User: The target is a Bet v I/Major latex protein domain-containing protein from Pentapetalae.

Target sequence: MALAIQSTEISGDGGAGTISQINFAEGSQVKFIKNRVDELDEKNFWFKYSLIEGDGMMDKLENITYEVKLESTADGGSINKMTSTYHTKGDFVLTEEEIRAGKEKVLAMYKVGEAYLLQNPDAYA

Starting nanobody, numbered sequentially along the chain: EVQLVESGGGLVQAGESLRLSCAASGSIFGIEFTGWYRQPPGKQREGVAAIFLFGSIVYAESVKGRFAISKANAKNTVYLQMNSLRPEDTAVYYCKVLRLYRGYWGQGTQVTVSS

Backbone model:
């Protein structure tokens, strides 16, 4: 398997400044990633968090920030609208292909995390 | 703090359906994970179904095609529709949410499926 989670860790109380680290199993393309909660606005149903570290994926990037807004749909459900912003190191400029490839890698990591959370009731207590 | 209350459990016969509800005491939607787990008699708690931050849904292999998870953010409620129930689905069912990387659990609701 190319990507599998070995463990997760959390530092903080769940509010702004909280760090979540995901450690991947031996043989994975990425050894770990860290996410930070940047802001939470419960009243207006949005929040921000950042991917701040990722072994094997942060060579050109300082971080990736995500802004997520929850909106209700007409049928009573909800949708998540997400905007991502890539912040490069120094004067690096990412090509469209690099951005597309990076988004695919991040999506793959979230898919593995989704399976892990379902299979591991005690993750994040 | 978030409090979760499950309801809708009960005793049914194999092949019947049940719908579980999980009501939250406050705003919990905008979170990484909303899902259902179950603990069969004498076994460890296992994952059943979940909805993730970006709307993707995952099911345990044993319930695919029979169970459906949904949520209504405006009602702060998560649902689990359980169709074609089998005796092996007998368990205490729990809802769980992750809010800002912290887990919150409901108290559980018993589902018993007789043969």
């Amino acid at each position: 398997m190319a990507l599998a989670i070995q463990s997760t860790e959390i530092s903080g109380d769940g509010g702004a400044g909280t760090i979540s680290q995901i450690n991947f199993a031996e043989g994975s393309q990425v050894k770990f990633i860290k996410n930070r909660v940047d802001e939470l606005d419960e009243k207006n149903f949005w929040f921000k968090y950042s991917l701040i570290e990722g072994d094997g994926m942060m060579d050109k990037l300082e971080n990736i920030t995500y802004e997520v807004k929850l909106e209700s749909t007409a049928d009573g459900g909800s949708i998540n609208k997400m905007t991502s912003t890539y912040h490069t190191k120094g004067d690096f400029v990412l090509t469209e292909e690099e951005i597309r490839a990076g988004k695919e890698k991040v999506l793959a990591m979230y898919k593995v995390g989704e399976a892990y959370l379902l299979q591991n009731p005690d993750a994040y207590a | 703090e978030v409090q979760l209350v499950e309801s809708g459990g009960g005793l049914v016969q194999a092949g019947e359906s049940l719908r579980l509800s999980c009501a939250a005491s406050g705003s919990i939607f905008g979170i990484e994970f909303t899902g259902w787990y179950r603990q069969p008699p004498g076994k460890q708690r296992e994952g059943v179904a979940a909805i993730f931050l970006f709307g993707s849904i995952v099911y345990a292999e044993s319930v695919k095609g029979r169970f459906a998870i949904s949520k209504a953010n405006a009602k702060n409620t998560v649902y689990l529709q359980m169709n074609s129930l089998r005796p092996e689905d007998t368990a205490v069912y729990y809802c769980k949410v992750l809010r800002l990387y912290r887990g919150y659990w409901g108290q559980g609701t018993q589902v018993t499926v007789s043969s």

All structures and outcomes here are computed predictions, untested by experiment.

The first variant changes the binder's Y to L at position 101, in CDR3, where the tyrosine rests against target I10, S20, V37 and Y124. True or false: this is predicted to cost some binding.

Advisor: False; predicted binding is retained, and the starting design remains the running best. Leucine keeps only I10, while binder F54 picks up target V68. The ring's wider reach seems dispensable here.

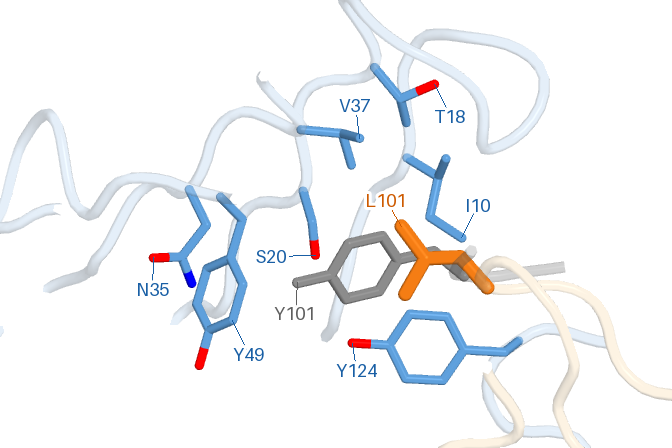
Y to L at position 101 near target I10, S20, V37 and Y124, with the old side chain gray, the new one orange and target residues blue. In every panel, a dashed line is a polar contact in that particular model; the text follows the consensus of the predictions, so the two can differ.

User: Next is L to I at position 98, a CDR3 residue lying against target L117 and Y124. Is the variant modelled as tighter or looser than the running best?

Advisor: Much tighter, and it becomes the running best. Isoleucine touches the same residues, and binder R45 now meets target P121. The contacts hardly explain so large a gain; branching close to the backbone may steady the loop.

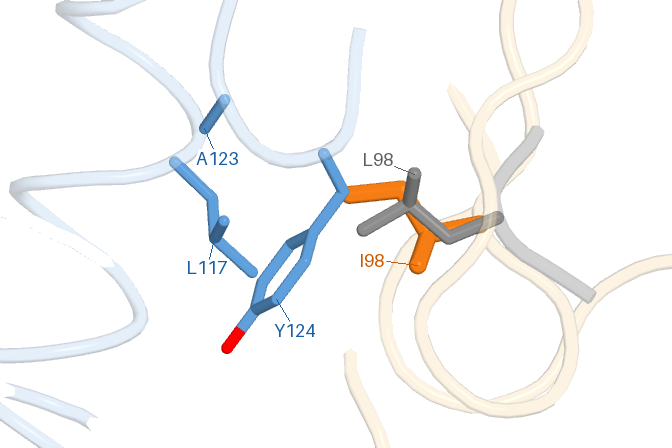
L to I at position 98, beside target L117, A123 and Y124.

User: Binder K96, in CDR3, hydrogen bonds to the backbone of target P121 and A123. Does K to N at position 96 make a weaker or stronger predicted partner?

Advisor: Far weaker, it appears, with no reliable bound arrangement emerging. Asparagine is probably too short to reach the backbone carbonyls of the target's C-terminal tail, and it lacks lysine's charge.

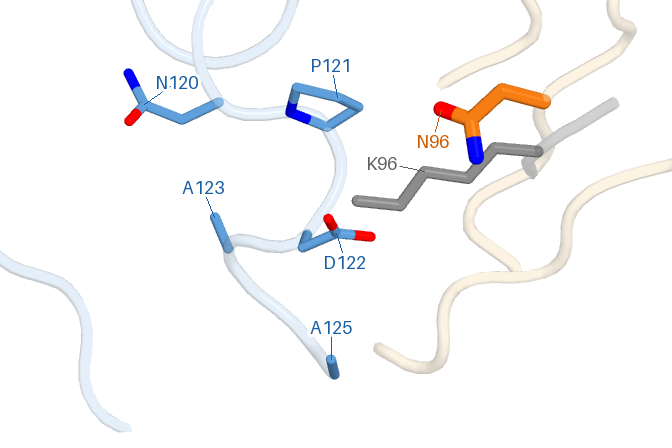
K to N at position 96, with target N120 through A125.

User: This variant combines F to Y at position 52, in CDR2, with Y to A at position 101. The phenylalanine contacts target E114 and L117, and the tyrosine contacts target I10, S20, V37 and Y124. True or false: the pair is expected to cost binding.

Advisor: True, much of the predicted binding is lost. Binder Y52 keeps its contacts and adds a hydrogen bond to the E114 backbone, while A101 loses S20 and V37. Binder R45 also leaves target P121. A crowded hydroxyl or a cavity left by alanine could be responsible, but the two effects cannot be separated.

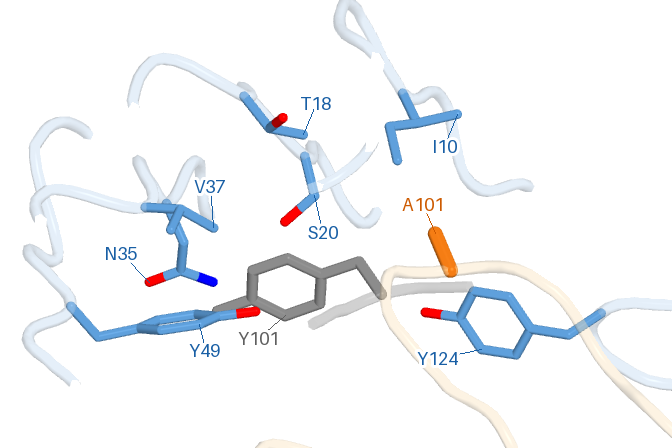
Y to A at position 101, with target I10, S20, V37 and Y124.

User: Binder S27, in CDR1, only grazes target E42 and F45. Is S to T at position 27 computed to bind more tightly or more loosely?

Advisor: Neither; predicted affinity matches the running best, which stays. Threonine makes no lasting contact with the target, so its extra methyl probably matters little at this edge.

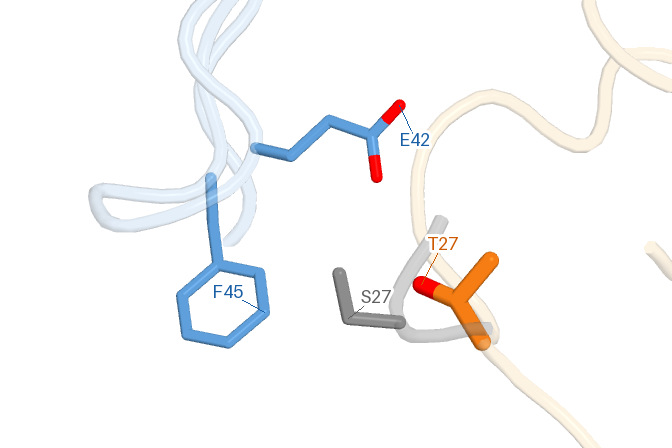
S to T at position 27, near target E42 and F45.

User: What about F to V at position 52 alone, where the ring lies on target E114 and L117? Is that a weaker or stronger predicted partner?

Advisor: Much weaker, it appears. Valine touches E114 but not L117, and binder S56 loses its hydrogen bond to E114. The ring probably both covers this helix and helps position the rest of CDR2.

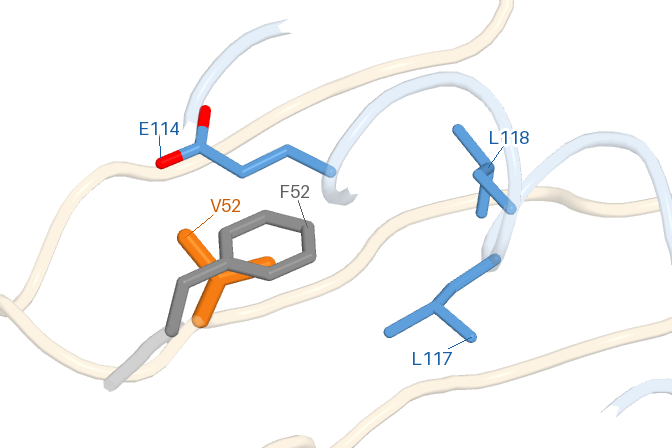
F to V at position 52, facing target E114, L117 and L118.

User: Binder G103, in CDR3, makes a backbone-to-backbone hydrogen bond with target Y124. True or false: G to W at position 103 is predicted to cost binding.

Advisor: True, the predicted loss is large, and the complex has no dependable modelled arrangement. Such close backbone pairing likely leaves no room for an indole ring.

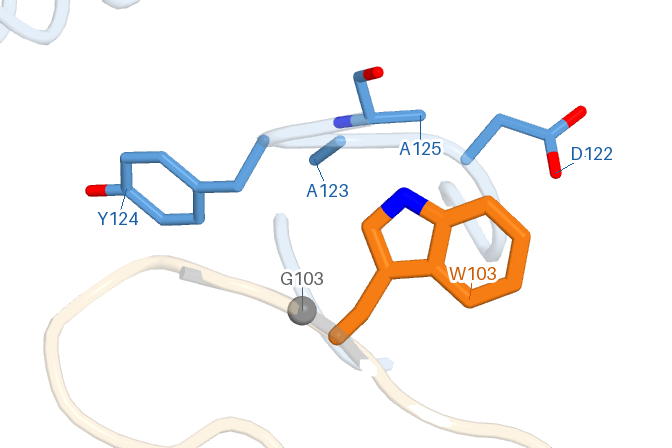
G to W at position 103, with target D122 through A125.

User: In CDR2, binder S56 hydrogen bonds to target E114. Is S to R at position 56 modelled as tighter or looser than the running best?

Advisor: Far looser, even though arginine lies against E114 and forms a salt bridge with it. The contacts do not explain this. Holding a long, flexible side chain in place may cost more than the charge pairing returns, especially with target K111 nearby.

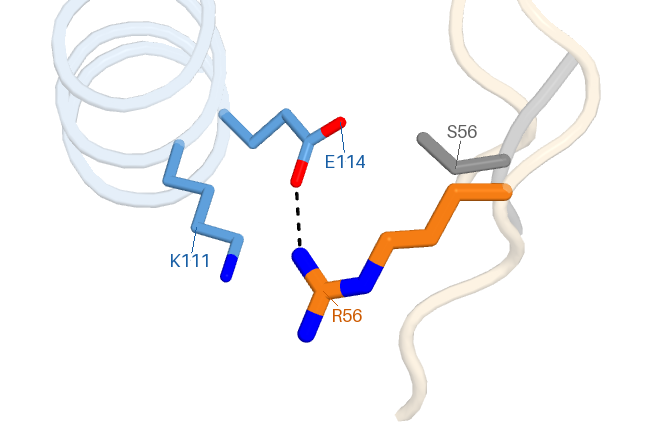
S to R at position 56, near target K111 and E114.

User: Binder F29, in CDR1, has no consistent contact with the target. Does F to L at position 29 give a weaker or stronger predicted partner?

Advisor: Stronger, it appears, and this is the new running best. Leucine settles against target E42, F45, W46 and F47, although binder R45 loses target P121 and binder F52 loses target L117. The smaller side chain seems to fit a largely aromatic patch that phenylalanine did not engage.

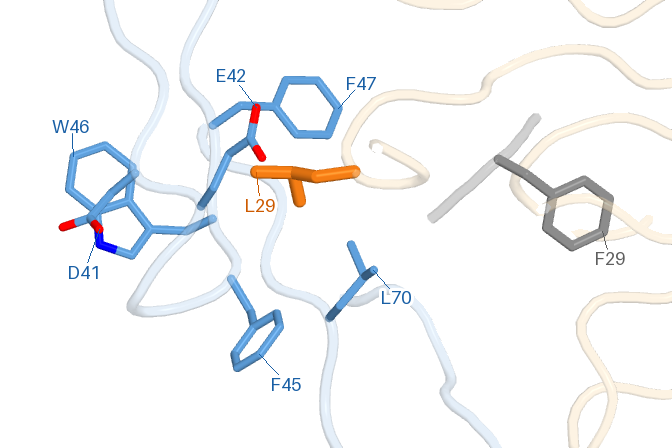
F to L at position 29, with the old binder laid onto the new pose beside target E42, F45, W46 and F47.

User: Binder R99, in CDR3, forms a salt bridge with target E42. True or false: R to A at position 99 is expected to cost binding.

Advisor: True, predicted binding falls sharply. Alanine makes no sustained contact, and CDR1 shifts: binder L29 loses target E42, W46 and F47, while binder I28 and I31 pick up E42 and F47 respectively. The salt bridge may help hold this whole side in register.

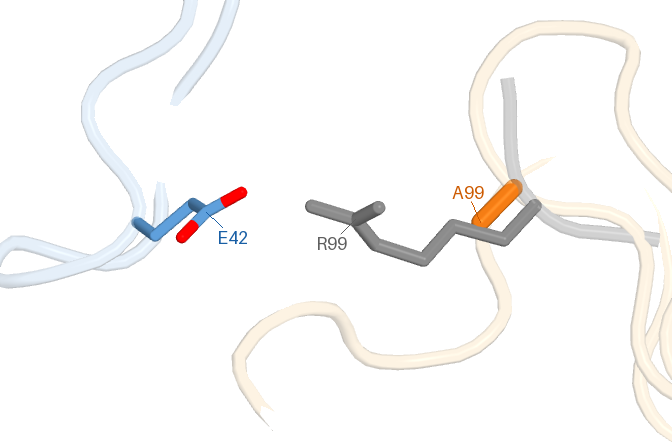
R to A at position 99, opposite target E42.

User: Now take G to L at position 103, the glycine whose backbone pairs with target Y124. Is the variant computed to be tighter or looser?

Advisor: Much looser. Leucine touches target D122, but the Y124 bond disappears, as do the backbone hydrogen bonds to target A123 from binder K96 and to target A125 from binder W105. As with tryptophan, added bulk probably displaces the tail.

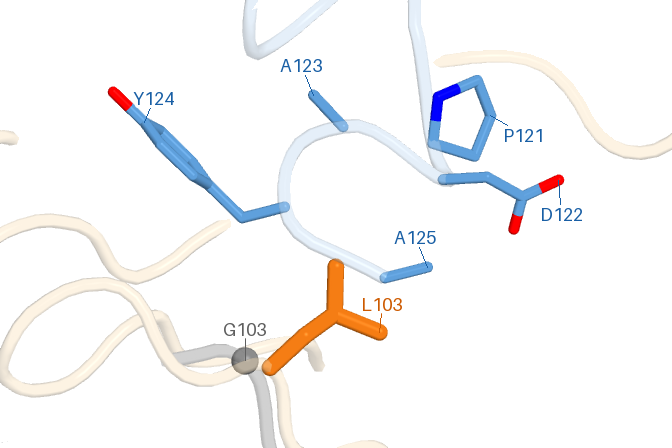
G to L at position 103, with target P121 through A125.

User: In the running best, binder F52 rests on target E114. Is the F to P variant at position 52 a weaker or stronger predicted partner?

Advisor: Weaker, it appears. Proline still touches E114, but binder S56 loses its hydrogen bond there, and binder I98 comes off target L117. Valine broke the same bond, which suggests that the aromatic ring supports its neighbors.

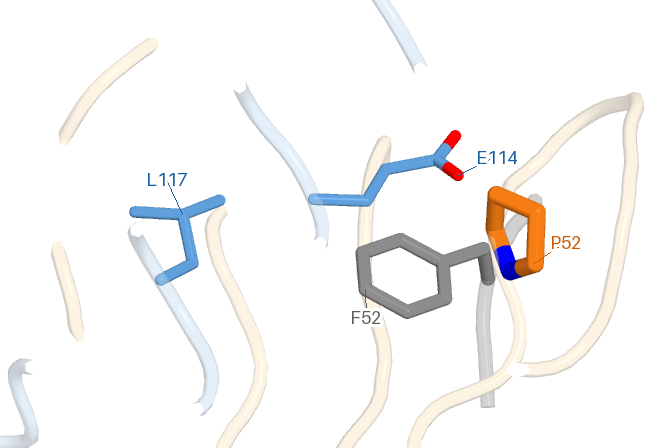
F to P at position 52, facing target E114 and L117.

User: Binder F33, in CDR1, sits against target L117. True or false: F to M at position 33 is predicted to cost binding.

Advisor: False; it gains predicted binding and becomes the running best. Methionine also touches L117, so the contacts alone give no explanation. Its flexible chain may follow the helix surface better than a rigid ring.

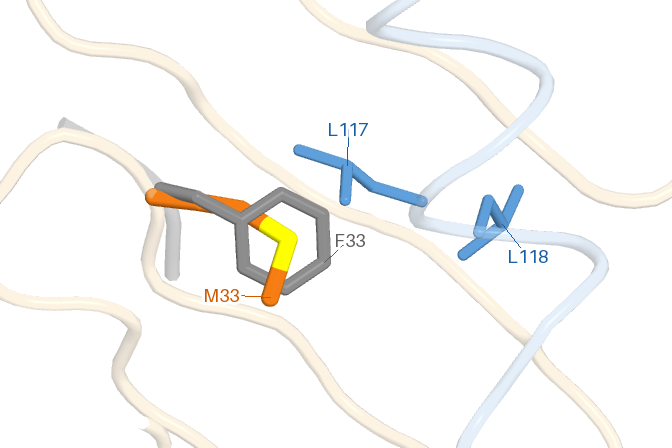
F to M at position 33, beside target L117 and L118.

User: This variant pairs G to F at position 30 with T to S at position 34, both in CDR1. The glycine just brushes target F47, and the threonine makes no regular target contact. Is it modelled as tighter or looser?

Advisor: Tighter, and both replacements carry forward in the running best. Binder F30 nestles against target V37, L40, F47 and Y49, while S34 stays off the target. Binder I28 gains target L70 and binder L53 gains target F47, though binder R102 loses its hydrogen bond to target D13. Filling a hydrophobic patch is a plausible reason, but neither replacement is tested alone.

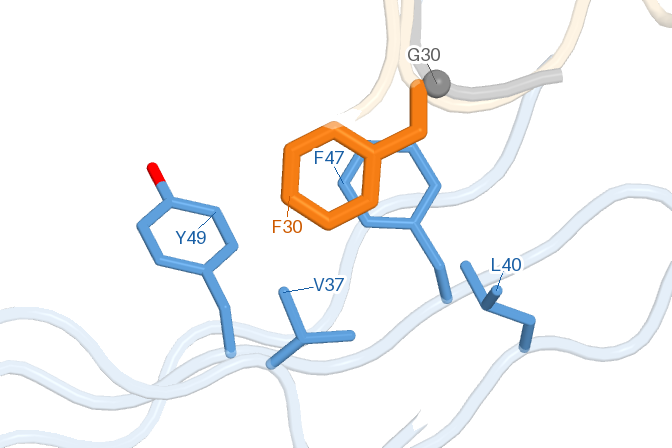
G to F at position 30, with target V37, L40, F47 and Y49.

User: Binder R102, in CDR3, now makes only glancing contact with target D13 and Y124. Does R to I at position 102 make a weaker or stronger predicted partner?

Advisor: Far weaker, it appears. Isoleucine reaches target I10, and CDR1 picks up some contacts, but binder F30, M33 and F54 lose target L40, L117 and V68 respectively. The replacement may shift the whole binder, or remove a useful attraction to the acidic D13.

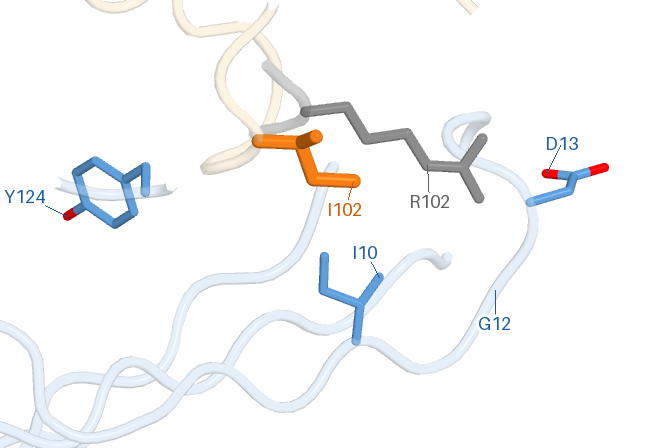
R to I at position 102, near target I10, D13 and Y124.

User: Binder I98 contacts target L117 and Y124. True or false: I to V at position 98 is expected to cost binding.

Advisor: False; predicted binding is retained, and the running best keeps isoleucine. Valine holds Y124 but loses L117. Both residues branch next to the backbone, unlike leucine, so that shape may matter more than reach.

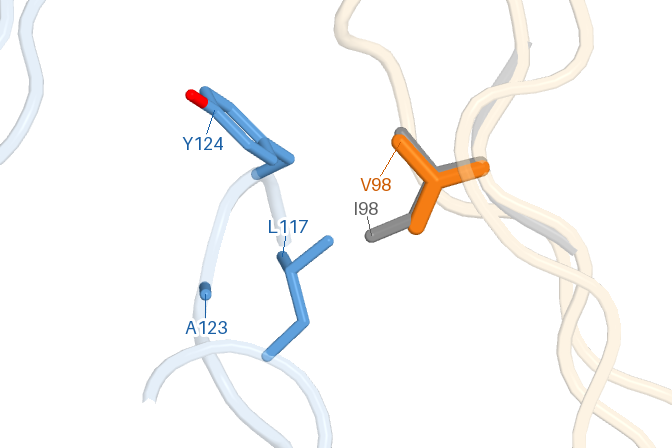
I to V at position 98, beside target L117, A123 and Y124.

User: Which design is best overall?

Advisor: It carries F to L at position 29, G to F at position 30, T to S at position 34, F to M at position 33 and L to I at position 98. It is predicted to bind far better than the start, with a confidently modelled interface.

Final sequence: EVQLVESGGGLVQAGESLRLSCAASGSILFIEMSGWYRQPPGKQREGVAAIFLFGSIVYAESVKGRFAISKANAKNTVYLQMNSLRPEDTAVYYCKVIRLYRGYWGQGTQVTVSS

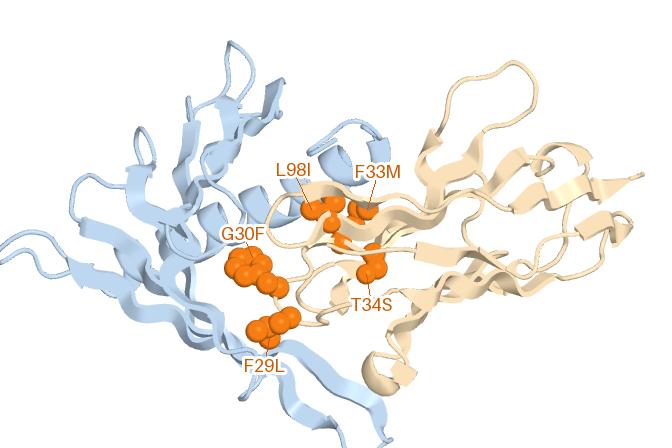
The whole final complex, with the target pale blue, the binder pale orange and side chains that differ from the start as orange spheres.

User: What does this target want from a binder?

Advisor: At the target's C-terminal tail, the predictions favor backbone hydrogen bonding through binder K96 and G103, with I or V at position 98 against target Y124. On the helix carrying target E114 and L117, they favor binder F52, a small polar S56 and a flexible, hydrophobic M33. Around target F47, they favor binder L29 and probably F30, with binder R99 pairing with target E42.

Binder position 27 tolerates threonine and position 101 tolerates leucine. The predictions argue against bulk at 103, shorter side chains at 96 or 99, valine or proline at 52, arginine at 56 and isoleucine in place of R102.